# Designing a nanobody against a bacterial response regulatory domain

The target is a bacterial response regulatory domain-containing protein.

Target sequence: MGIESVKPKLIIVDDEALICEIYSEYFSQNGFDVFTANSVIEAIKIIKAKNPDIILSDVVMPVQDGFNLFEKVQLYNPSTPFVFMTGYEQDKRILKRLAKIGKKCITKPIRLDKLLELIKSEIKE

Starting nanobody, numbered sequentially along the chain: QVQLVESGGGLVQAGGSLRLSCAASGRNFSEYSVGWFRQAPGKERDIVAAISRDGKQIYYADSVKGRFTISRDNAKNTVYLQMNSLKPEDTAVYYCNAFRRRGDSGRPESSWGQGTQVTVSS

Computed backbone of the complex, before any changes:
């Protein structure tokens, strides 16, 4: 049982608002200070204002995608842990780009308890 | 602020069905998404299903897909969870949760019910 006084900050970026609400509630119950964004533009504003400890982003989003977000975060703060989510594990273009980036990607659907374990491990490294 | 009361729990044999209700009081229930969560003894509270404000987006945990159905009736300020083909591992206290984003901070706002016990016997 930890007695830490400061919760780690997580931002969840997904254009599916219900996903953001579900994940936000789950991680908030599990010791995180959670922020959400439904677009890359919104996410960047929050990231700059809140300086989160980890970013969880969907890959496929309209207008600007998770790769665009990743590139902008790399320019701003390359040390911030970044985890992708995708439901498009069969799309070879997405897979190739994820491999070049070398970041972890979670294939949806995923059990929330497994996602929690992964997110905790990314912060501790 | 919205207040929630769950009902419809009870004891049922494996393979049976139950229908849970989450009745809301207070204004603006239609502005909230609603989730059903469950907590078995000694385990963390897990999401079961969720439904968006307008009822058009729905989420199910893999363990309940095809067996459980979530729906909402905003005129009655109520969300339902129809649970079919129940298994002993579905035994838990079931909670409903209404949540929405706070508009000026990006933080969620949520309210929880007191829970209703579901016990599935073998």
């Amino acid at each position: 049982m930890g007695i830490e006084s400061v919760k780690p900050k997580l931002i969840i970026v997904d254009d599916e608002a219900l996903i953001c609400e579900i994940y936000s509630e789950y991680f908030s119950q599990n010791g995180f200070d959670v922020f959400t964004a439904n677009s890359v533009i919104e996410a960047i504003k929050i990231i700059k204002a809140k300086n989160p400890d980890i970013i969880l982003s969907d890959v496929v989003m309209p207008v600007q995608d998770g790769f665009n977000l990743f590139e902008k975060v790399q320019l701003y703060n390359p040390s911030t842990p970044f985890v992708f989510m995708t439901g498009y594990e069969q799309d070879k273009r997405i897979l190739k780009r994820l491999a070049k980036i070398g970041k972890k990607c979670i294939t949806k659907p995923i059990r929330l308890d497994k996602l929690l374990e992964l997110i905790k491990s990314e912060i501790k490294e | 602020q919205v207040q929630l009361v769950e009902s419809g729990g009870g004891l049922v044999q494996a393979g049976g069905s139950l229908r849970l209700s989450c009745a809301a009081s207070g204004r603006n229930f239609s502005e909230y998404s609603v989730g059903w969560f469950r907590q078995a003894p000694g385990k963390e509270r897990d999401i079961v299903a969720a439904i968006s404000r307008d009822g058009k987006q729905i989420y199910y945990a893999d363990s309940v897909k095809g067996r459980f159905t979530i729906s909402r009736d905003n005129a009655k300020n109520t969300v339902y969870l129809q649970m079919n083909s129940l298994k002993p591992e579905d035994t838990a206290v079931y909670y409903c949760n209404a949540f929405r984003r706070r508009g000026d901070s990006g933080r969620p706002e949520s309210s929880w019910g007191q829970g209703t016990q579901v016990t599935v016997s073998s």

Every structure and binding effect we discuss is a computational prediction, and none is a laboratory measurement.

## CDR3 and the target helix around E25

We begin with P108D, in the binder's CDR3, where proline only grazes target S24, S28 and V34. Set against the starting design, the mutant is predicted to bind more weakly. It has no reliable docked pose. Perhaps a carboxylate is unwelcome near this acidic helix, so we keep proline.

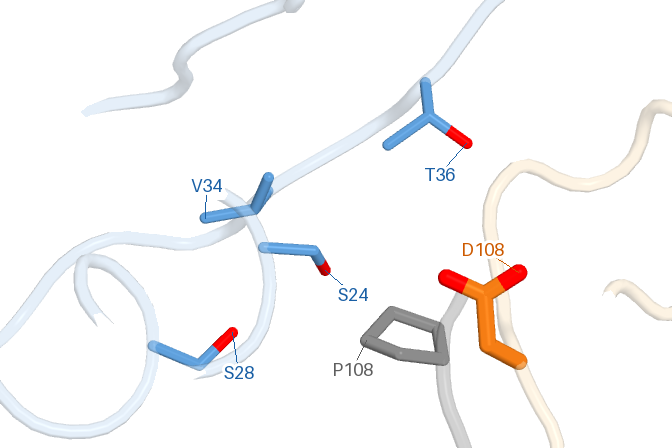
P108D near target S24, S28, V34 and T36, with the old side chain gray, the new one orange and target residues blue. Throughout, dashed lines are the polar contacts of just the one model drawn; some don't hold up in repeat predictions, and the text doesn't count them.

Now take N97S, also in CDR3, where asparagine rests against target E25. The calculation suggests better binding, and this becomes our working design. Serine hardly reaches E25, but binder R53 gains a salt bridge to target E21, and the backbone of binder G106 gains a hydrogen bond to target T36. The smaller side chain may let the loops settle closer.

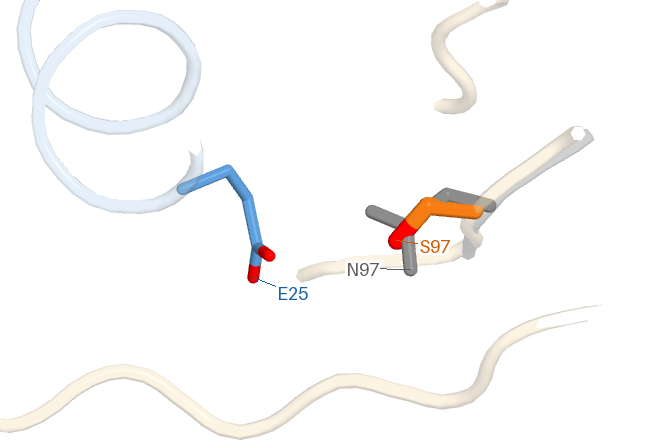
N97S beside target E25.

Next comes P108V, with the proline now lying against target S24. Compared with the working design, this mutant ranks higher for predicted binding, and we keep it. Valine contacts both S24 and E21 on the target, although binder R101 loses a hydrogen bond to target N38. A branched, uncharged side chain seems to cover this helix better than proline or aspartate.

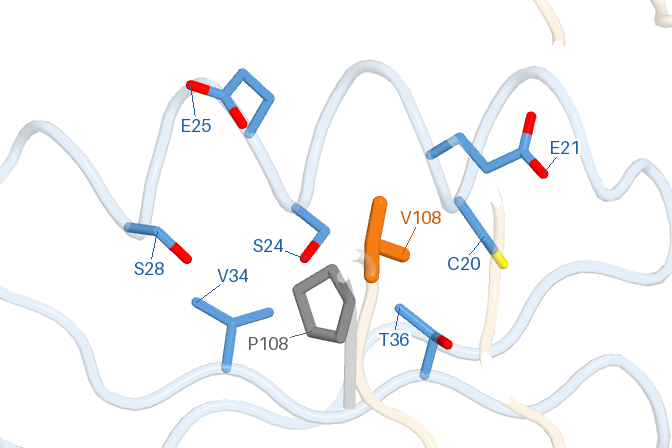
P108V among target residues including E21 and S24.

## CDR2 and the target strand around T36

Consider A50G, G106S and S110D together. In the binder, A50 nestles against target L18 and I22, G106 pairs its backbone with target T36, and S110 hydrogen-bonds to target E25. If all three go in, the predicted verdict is severe impairment. No dependable pose emerges, and we drop the set. Lost packing at 50 or an acid facing E25 could be responsible, but we cannot separate the causes.

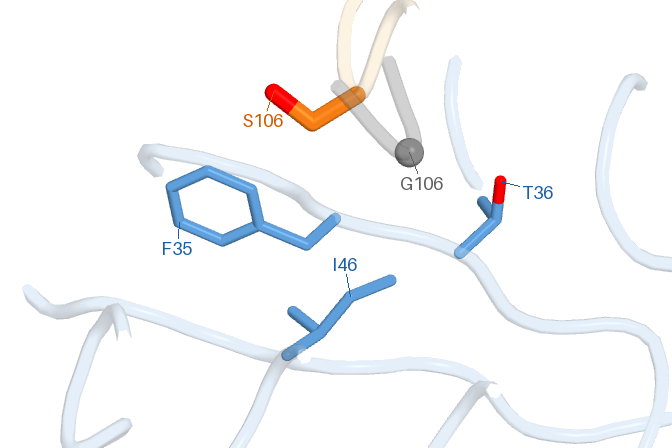
G106S, laid onto the earlier design's pose, near target F35, T36 and I46.

What about G106Y alone, at the glycine whose backbone bonds to target T36? Binding is expected to stay about level with the working design. Tyrosine keeps the backbone pairing, loses the other hydrogen bond to T36 and leans on target F35 and I46. Gain and loss may cancel. Glycine stays, though a large ring can evidently fit.

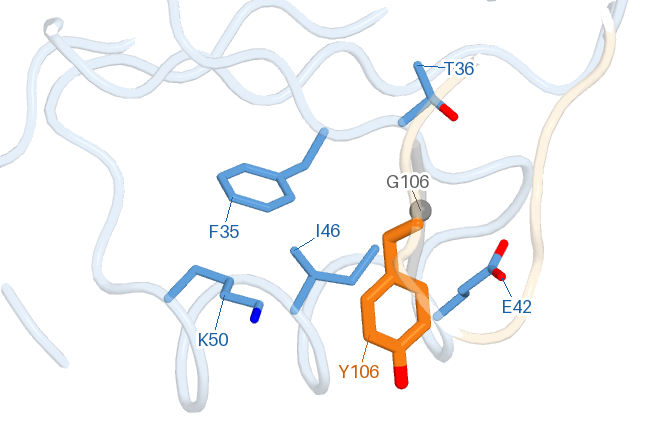
G106Y with target residues including F35, T36 and I46.

Over in CDR2, Q57M replaces a glutamine that skims target E16, A17 and L18. Against the working design, the prediction is roughly equivalent. Methionine settles on E16, and binder R101 regains its hydrogen bond to target N38. Neither contact appears to add much, so we retain glutamine.

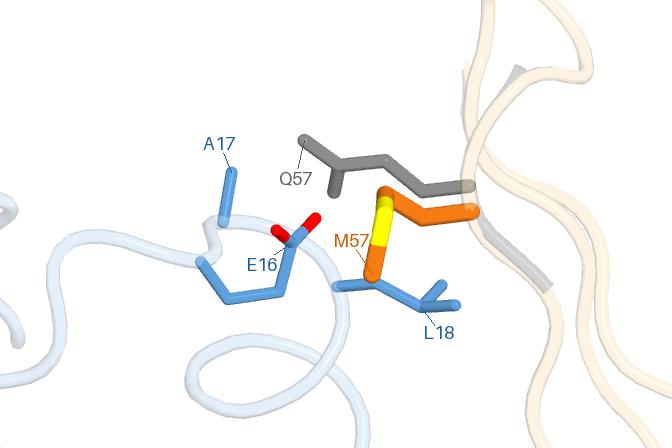
Q57M near target E16, A17 and L18.

Now we combine I58T, G103S and R107K. Binder I58 brushes target L18, G103 has no lasting contact, and R107 forms a salt bridge with target D33 while lying on F35. The modelling suggests better binding, and all three enter the working design.

T58 still only brushes L18, and S103 just reaches target E42. K107 keeps both of arginine's contacts, and adds packing and a hydrogen bond to the backbone at target V34. Lysine may fit this strand more closely, but no mutation here is tested alone, so the credit is shared.

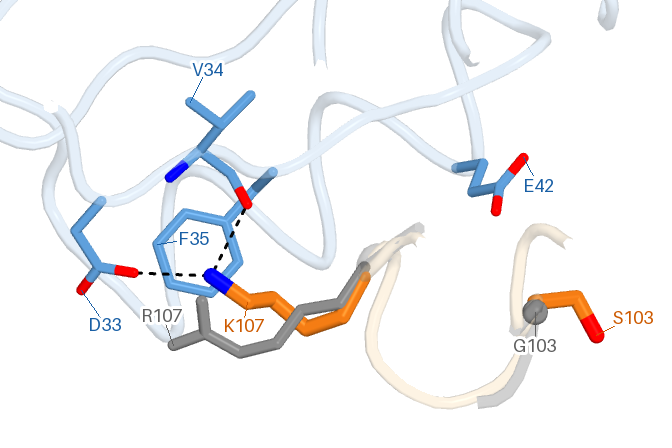
R107K and G103S with target D33, V34, F35 and E42.

## Charged and polar contacts across the helix and strand

Take S33H, R101E and G106L. Binder S33 hydrogen-bonds to target E21, and G106 pairs with target T36. R101 lies across target E21, T36 and N38, hydrogen-bonds to T36 and forms a salt bridge with E42. This mutant ranks far below the working design for predicted binding, and we discard it. It yields no trustworthy pose. Putting an acid opposite E42 is a plausible cause, though the other mutations may contribute.

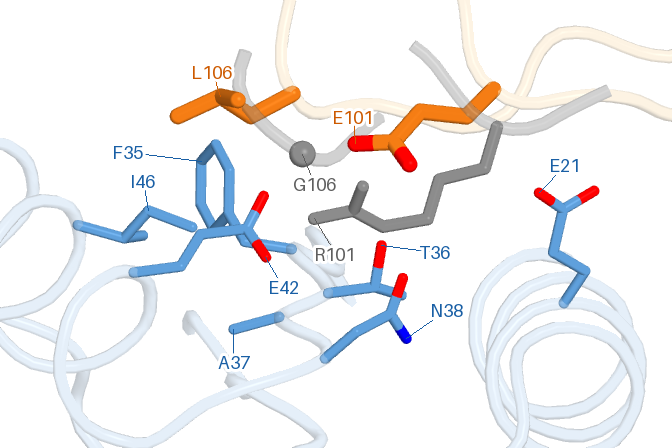
R101E and G106L near target residues including E21, T36 and E42.

Next we try Q57K, R101K and K107R. Binder Q57 grazes target L18, R101 holds target T36 and E42, and K107 engages target D33 through F35. With these mutations, the predicted verdict is essentially no change, and the working design stands.

K57 gains a salt bridge to target E16. K101 keeps the bridge to E42 and hydrogen-bonds to N38 instead of T36, while R107 keeps D33 and F35 but releases V34. Binder I47 also loses touch with target L112. Preserving the positive charges may explain the tolerance, or gains may mask losses.

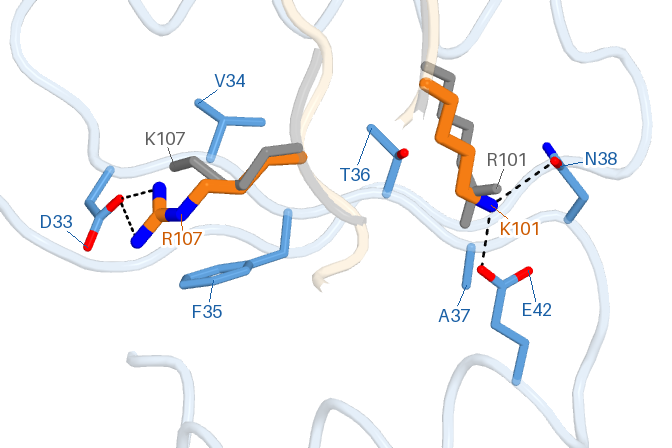
R101K and K107R with target residues including D33, F35, N38 and E42.

K107N changes only the lysine that bridges to target D33 and contacts V34 and F35. Binding is expected to decrease relative to the working design, so lysine stays. Asparagine still hydrogen-bonds to the V34 backbone and touches F35, but the salt bridge is gone, along with the packing on V34. That suggests the long, positively charged side chain matters here.

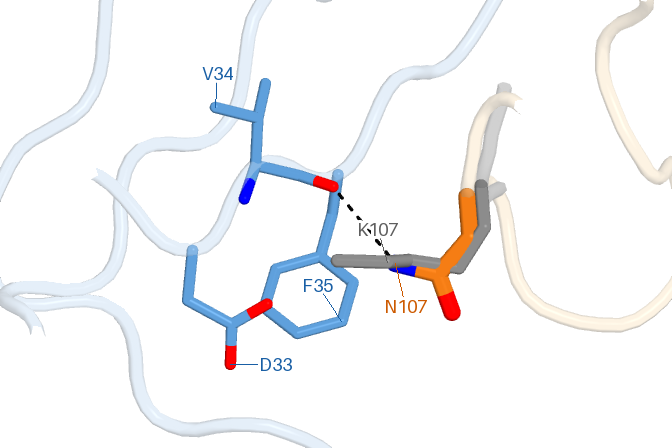
K107N beside target D33, V34 and F35.

Now consider A50V, F99W and K107Y. Binder A50 sits against target L18 and I22, F99 against target E21, and K107 along the strand from target D33. Against the working design, predicted binding is far weaker, and we keep none of them. No convincing pose is found. Crowding at the helix and loss of the charge facing D33 are both possible explanations.

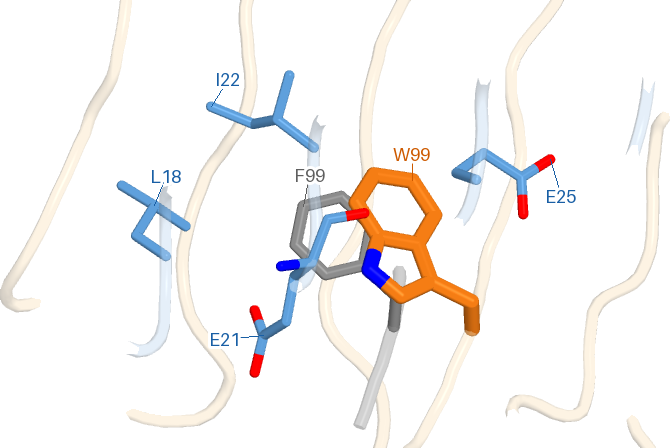
F99W near target L18, E21, I22 and E25.

We turn to S33R, R101N and S105M. Binder S33 bonds to target E21, R101 spans target T36, N38 and E42, and S105 lightly touches target F35 and I46. The calculation suggests much poorer binding, so we set this mutant aside.

R33 gains a salt bridge to E21 and packs on target L18, and M105 meets target K50. But N101 is left with just a hydrogen bond from its backbone to E21. Losing arginine's network probably outweighs the gains, though this mutant cannot isolate that effect.

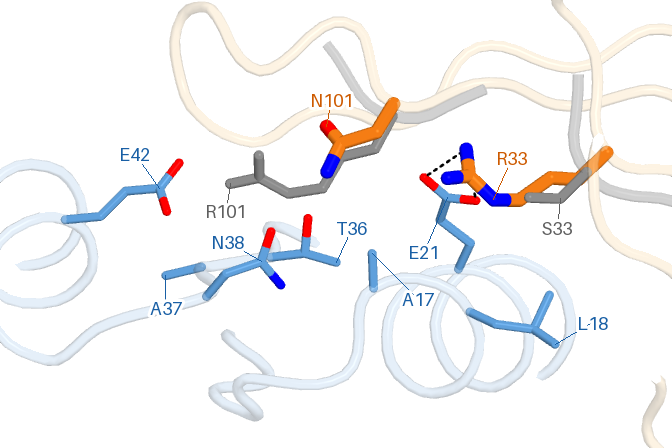
R101N and S33R with target residues including L18, E21, T36 and E42.

## The target glutamates and the edges of the interface

F99L replaces the CDR3 phenylalanine resting on target E21. Measured only by prediction, this mutant ranks higher for binding than the working design, and we carry it forward. Leucine reaches both E21 and E25 on the target. Glutamate has a nonpolar stem beneath its charged tip, and leucine may fit across these two stems better than a flat ring does.

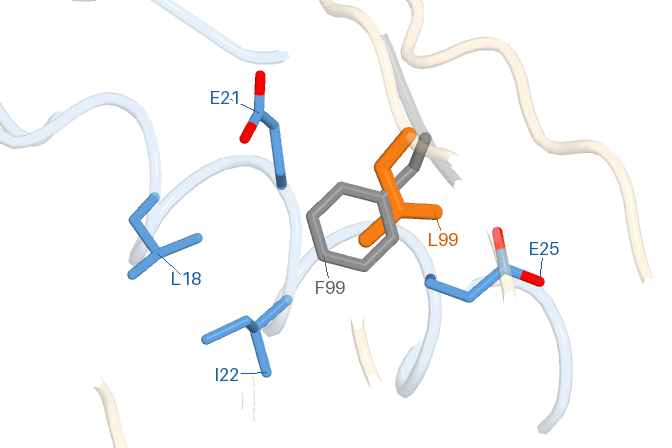
F99L beside target L18, E21, I22 and E25.

Now take Q57R, S105T and K107R. Binder Q57 and S105 make glancing contacts, with target L18 and with target F35 and I46 respectively, while K107 holds target D33 through F35. If we introduce all three, the predicted verdict is little change, so we adopt none. R57 bridges to target E16, and T105 remains marginal. R107 keeps the D33 bridge, the V34 hydrogen bond and the F35 contact, which suggests either basic residue can serve.

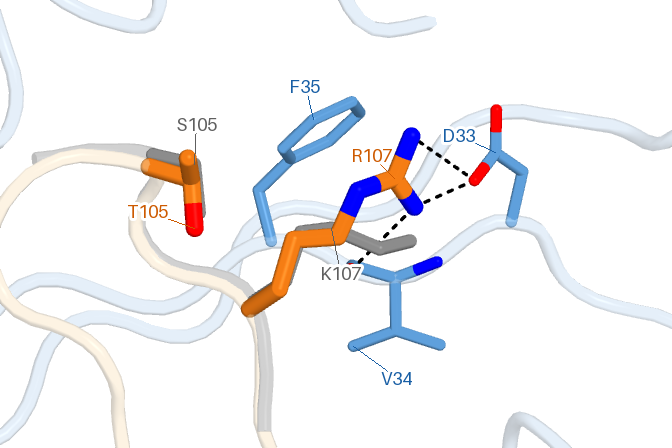
K107R and S105T near target D33, V34 and F35.

L99I alters the leucine spanning target E21 and E25. Binding is expected to fall relative to the working design, and leucine stays. Isoleucine touches E21 but misses E25, just as phenylalanine does. Since the two isomers differ in where they branch, shape seems to matter beyond hydrophobicity.

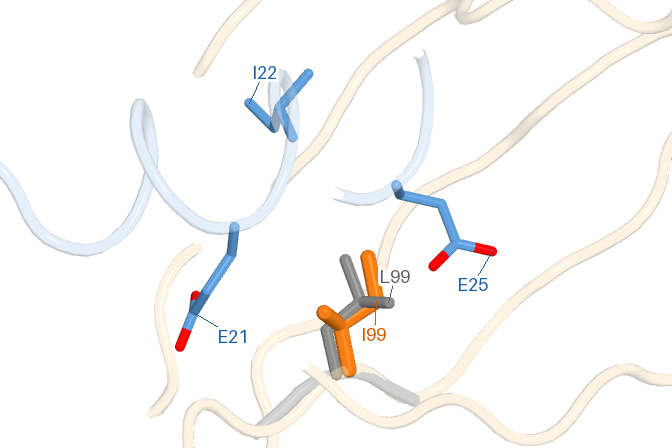
L99I beside target E21, I22 and E25.

Here is Q57R by itself, replacing the glutamine that grazes target L18. Against the working design, predicted binding is about equivalent, so glutamine remains. Arginine forms the salt bridge to target E16, while binder A50 loses contact with L18. With methionine also making little difference, this looks like a peripheral position where extra contacts buy little.

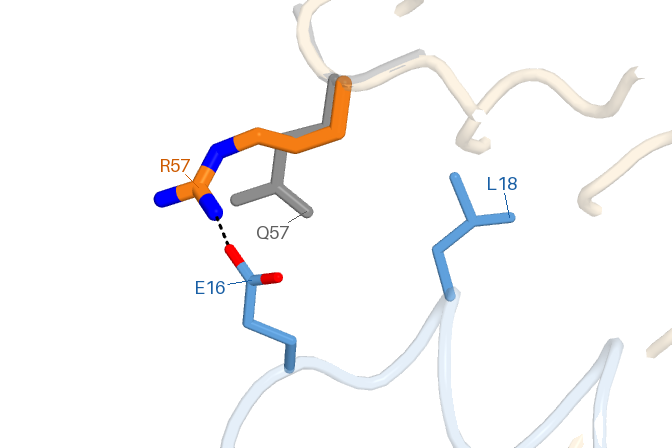
Q57R near target E16 and L18.

D104E lengthens a CDR3 aspartate that has no steady partner on the target. The modelling suggests practically unchanged binding, and we leave aspartate in place. Glutamate finds no partner either, which probably explains the result.

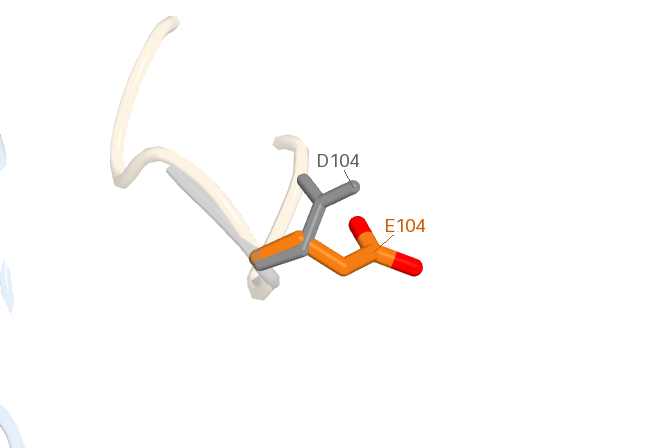
D104E, with no target residue close enough to be drawn.

R53K changes a CDR2 arginine that by now only brushes target E21. This mutant ranks about equally with the working design for predicted binding, and arginine stays. Lysine makes no persistent contact, but there is apparently little to lose.

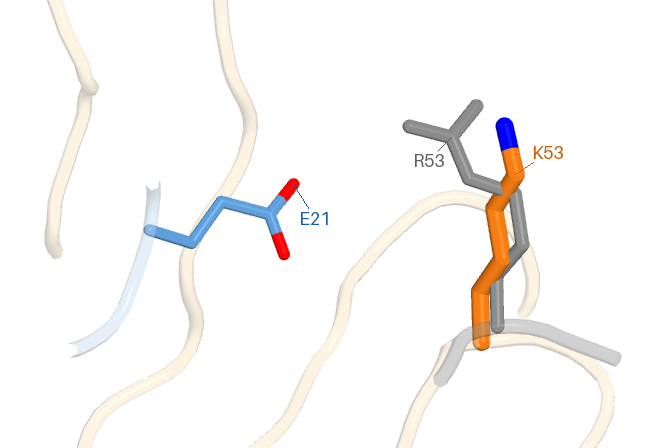
R53K near target E21.

## What this target wants

The best design carries I58T, N97S, F99L, G103S, R107K and P108V. It is predicted to bind far better than the starting nanobody, with a confidently modelled interface.

Final sequence: QVQLVESGGGLVQAGGSLRLSCAASGRNFSEYSVGWFRQAPGKERDIVAAISRDGKQTYYADSVKGRFTISRDNAKNTVYLQMNSLKPEDTAVYYCSALRRRSDSGKVESSWGQGTQVTVSS

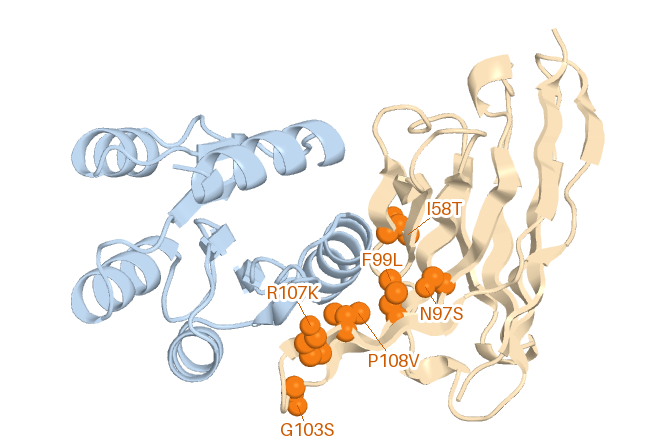
The final complex, with the target pale blue, the binder pale orange and side chains that differ from the start as orange spheres.

Along the target helix, the predictions favor well-fitted, uncharged side chains on the binder: leucine at 99 across target E21 and E25, valine at 108 against E21 and S24, and a small serine at 97. Binder S33 hydrogen-bonds to E21, and S110 and W112 to E25, where F37 also packs. Binder I47, A50 and Y59 cover the hydrophobic patch of target L18, I22 and L112.

Along the target strand, they favor positive charge at binder 101 and 107, facing target E42 and D33, with the backbone of binder 106 paired to target T36. Changes tried at binder 53, 57 and 104 make little predicted difference.

The predictions argue against aspartate at binder 108, isoleucine or phenylalanine at 99, and giving up the charge at 107. Removing the positive charge at 101, resizing A50, replacing S33 or putting an acid at 110 also looks risky, although that evidence comes only from combined mutations.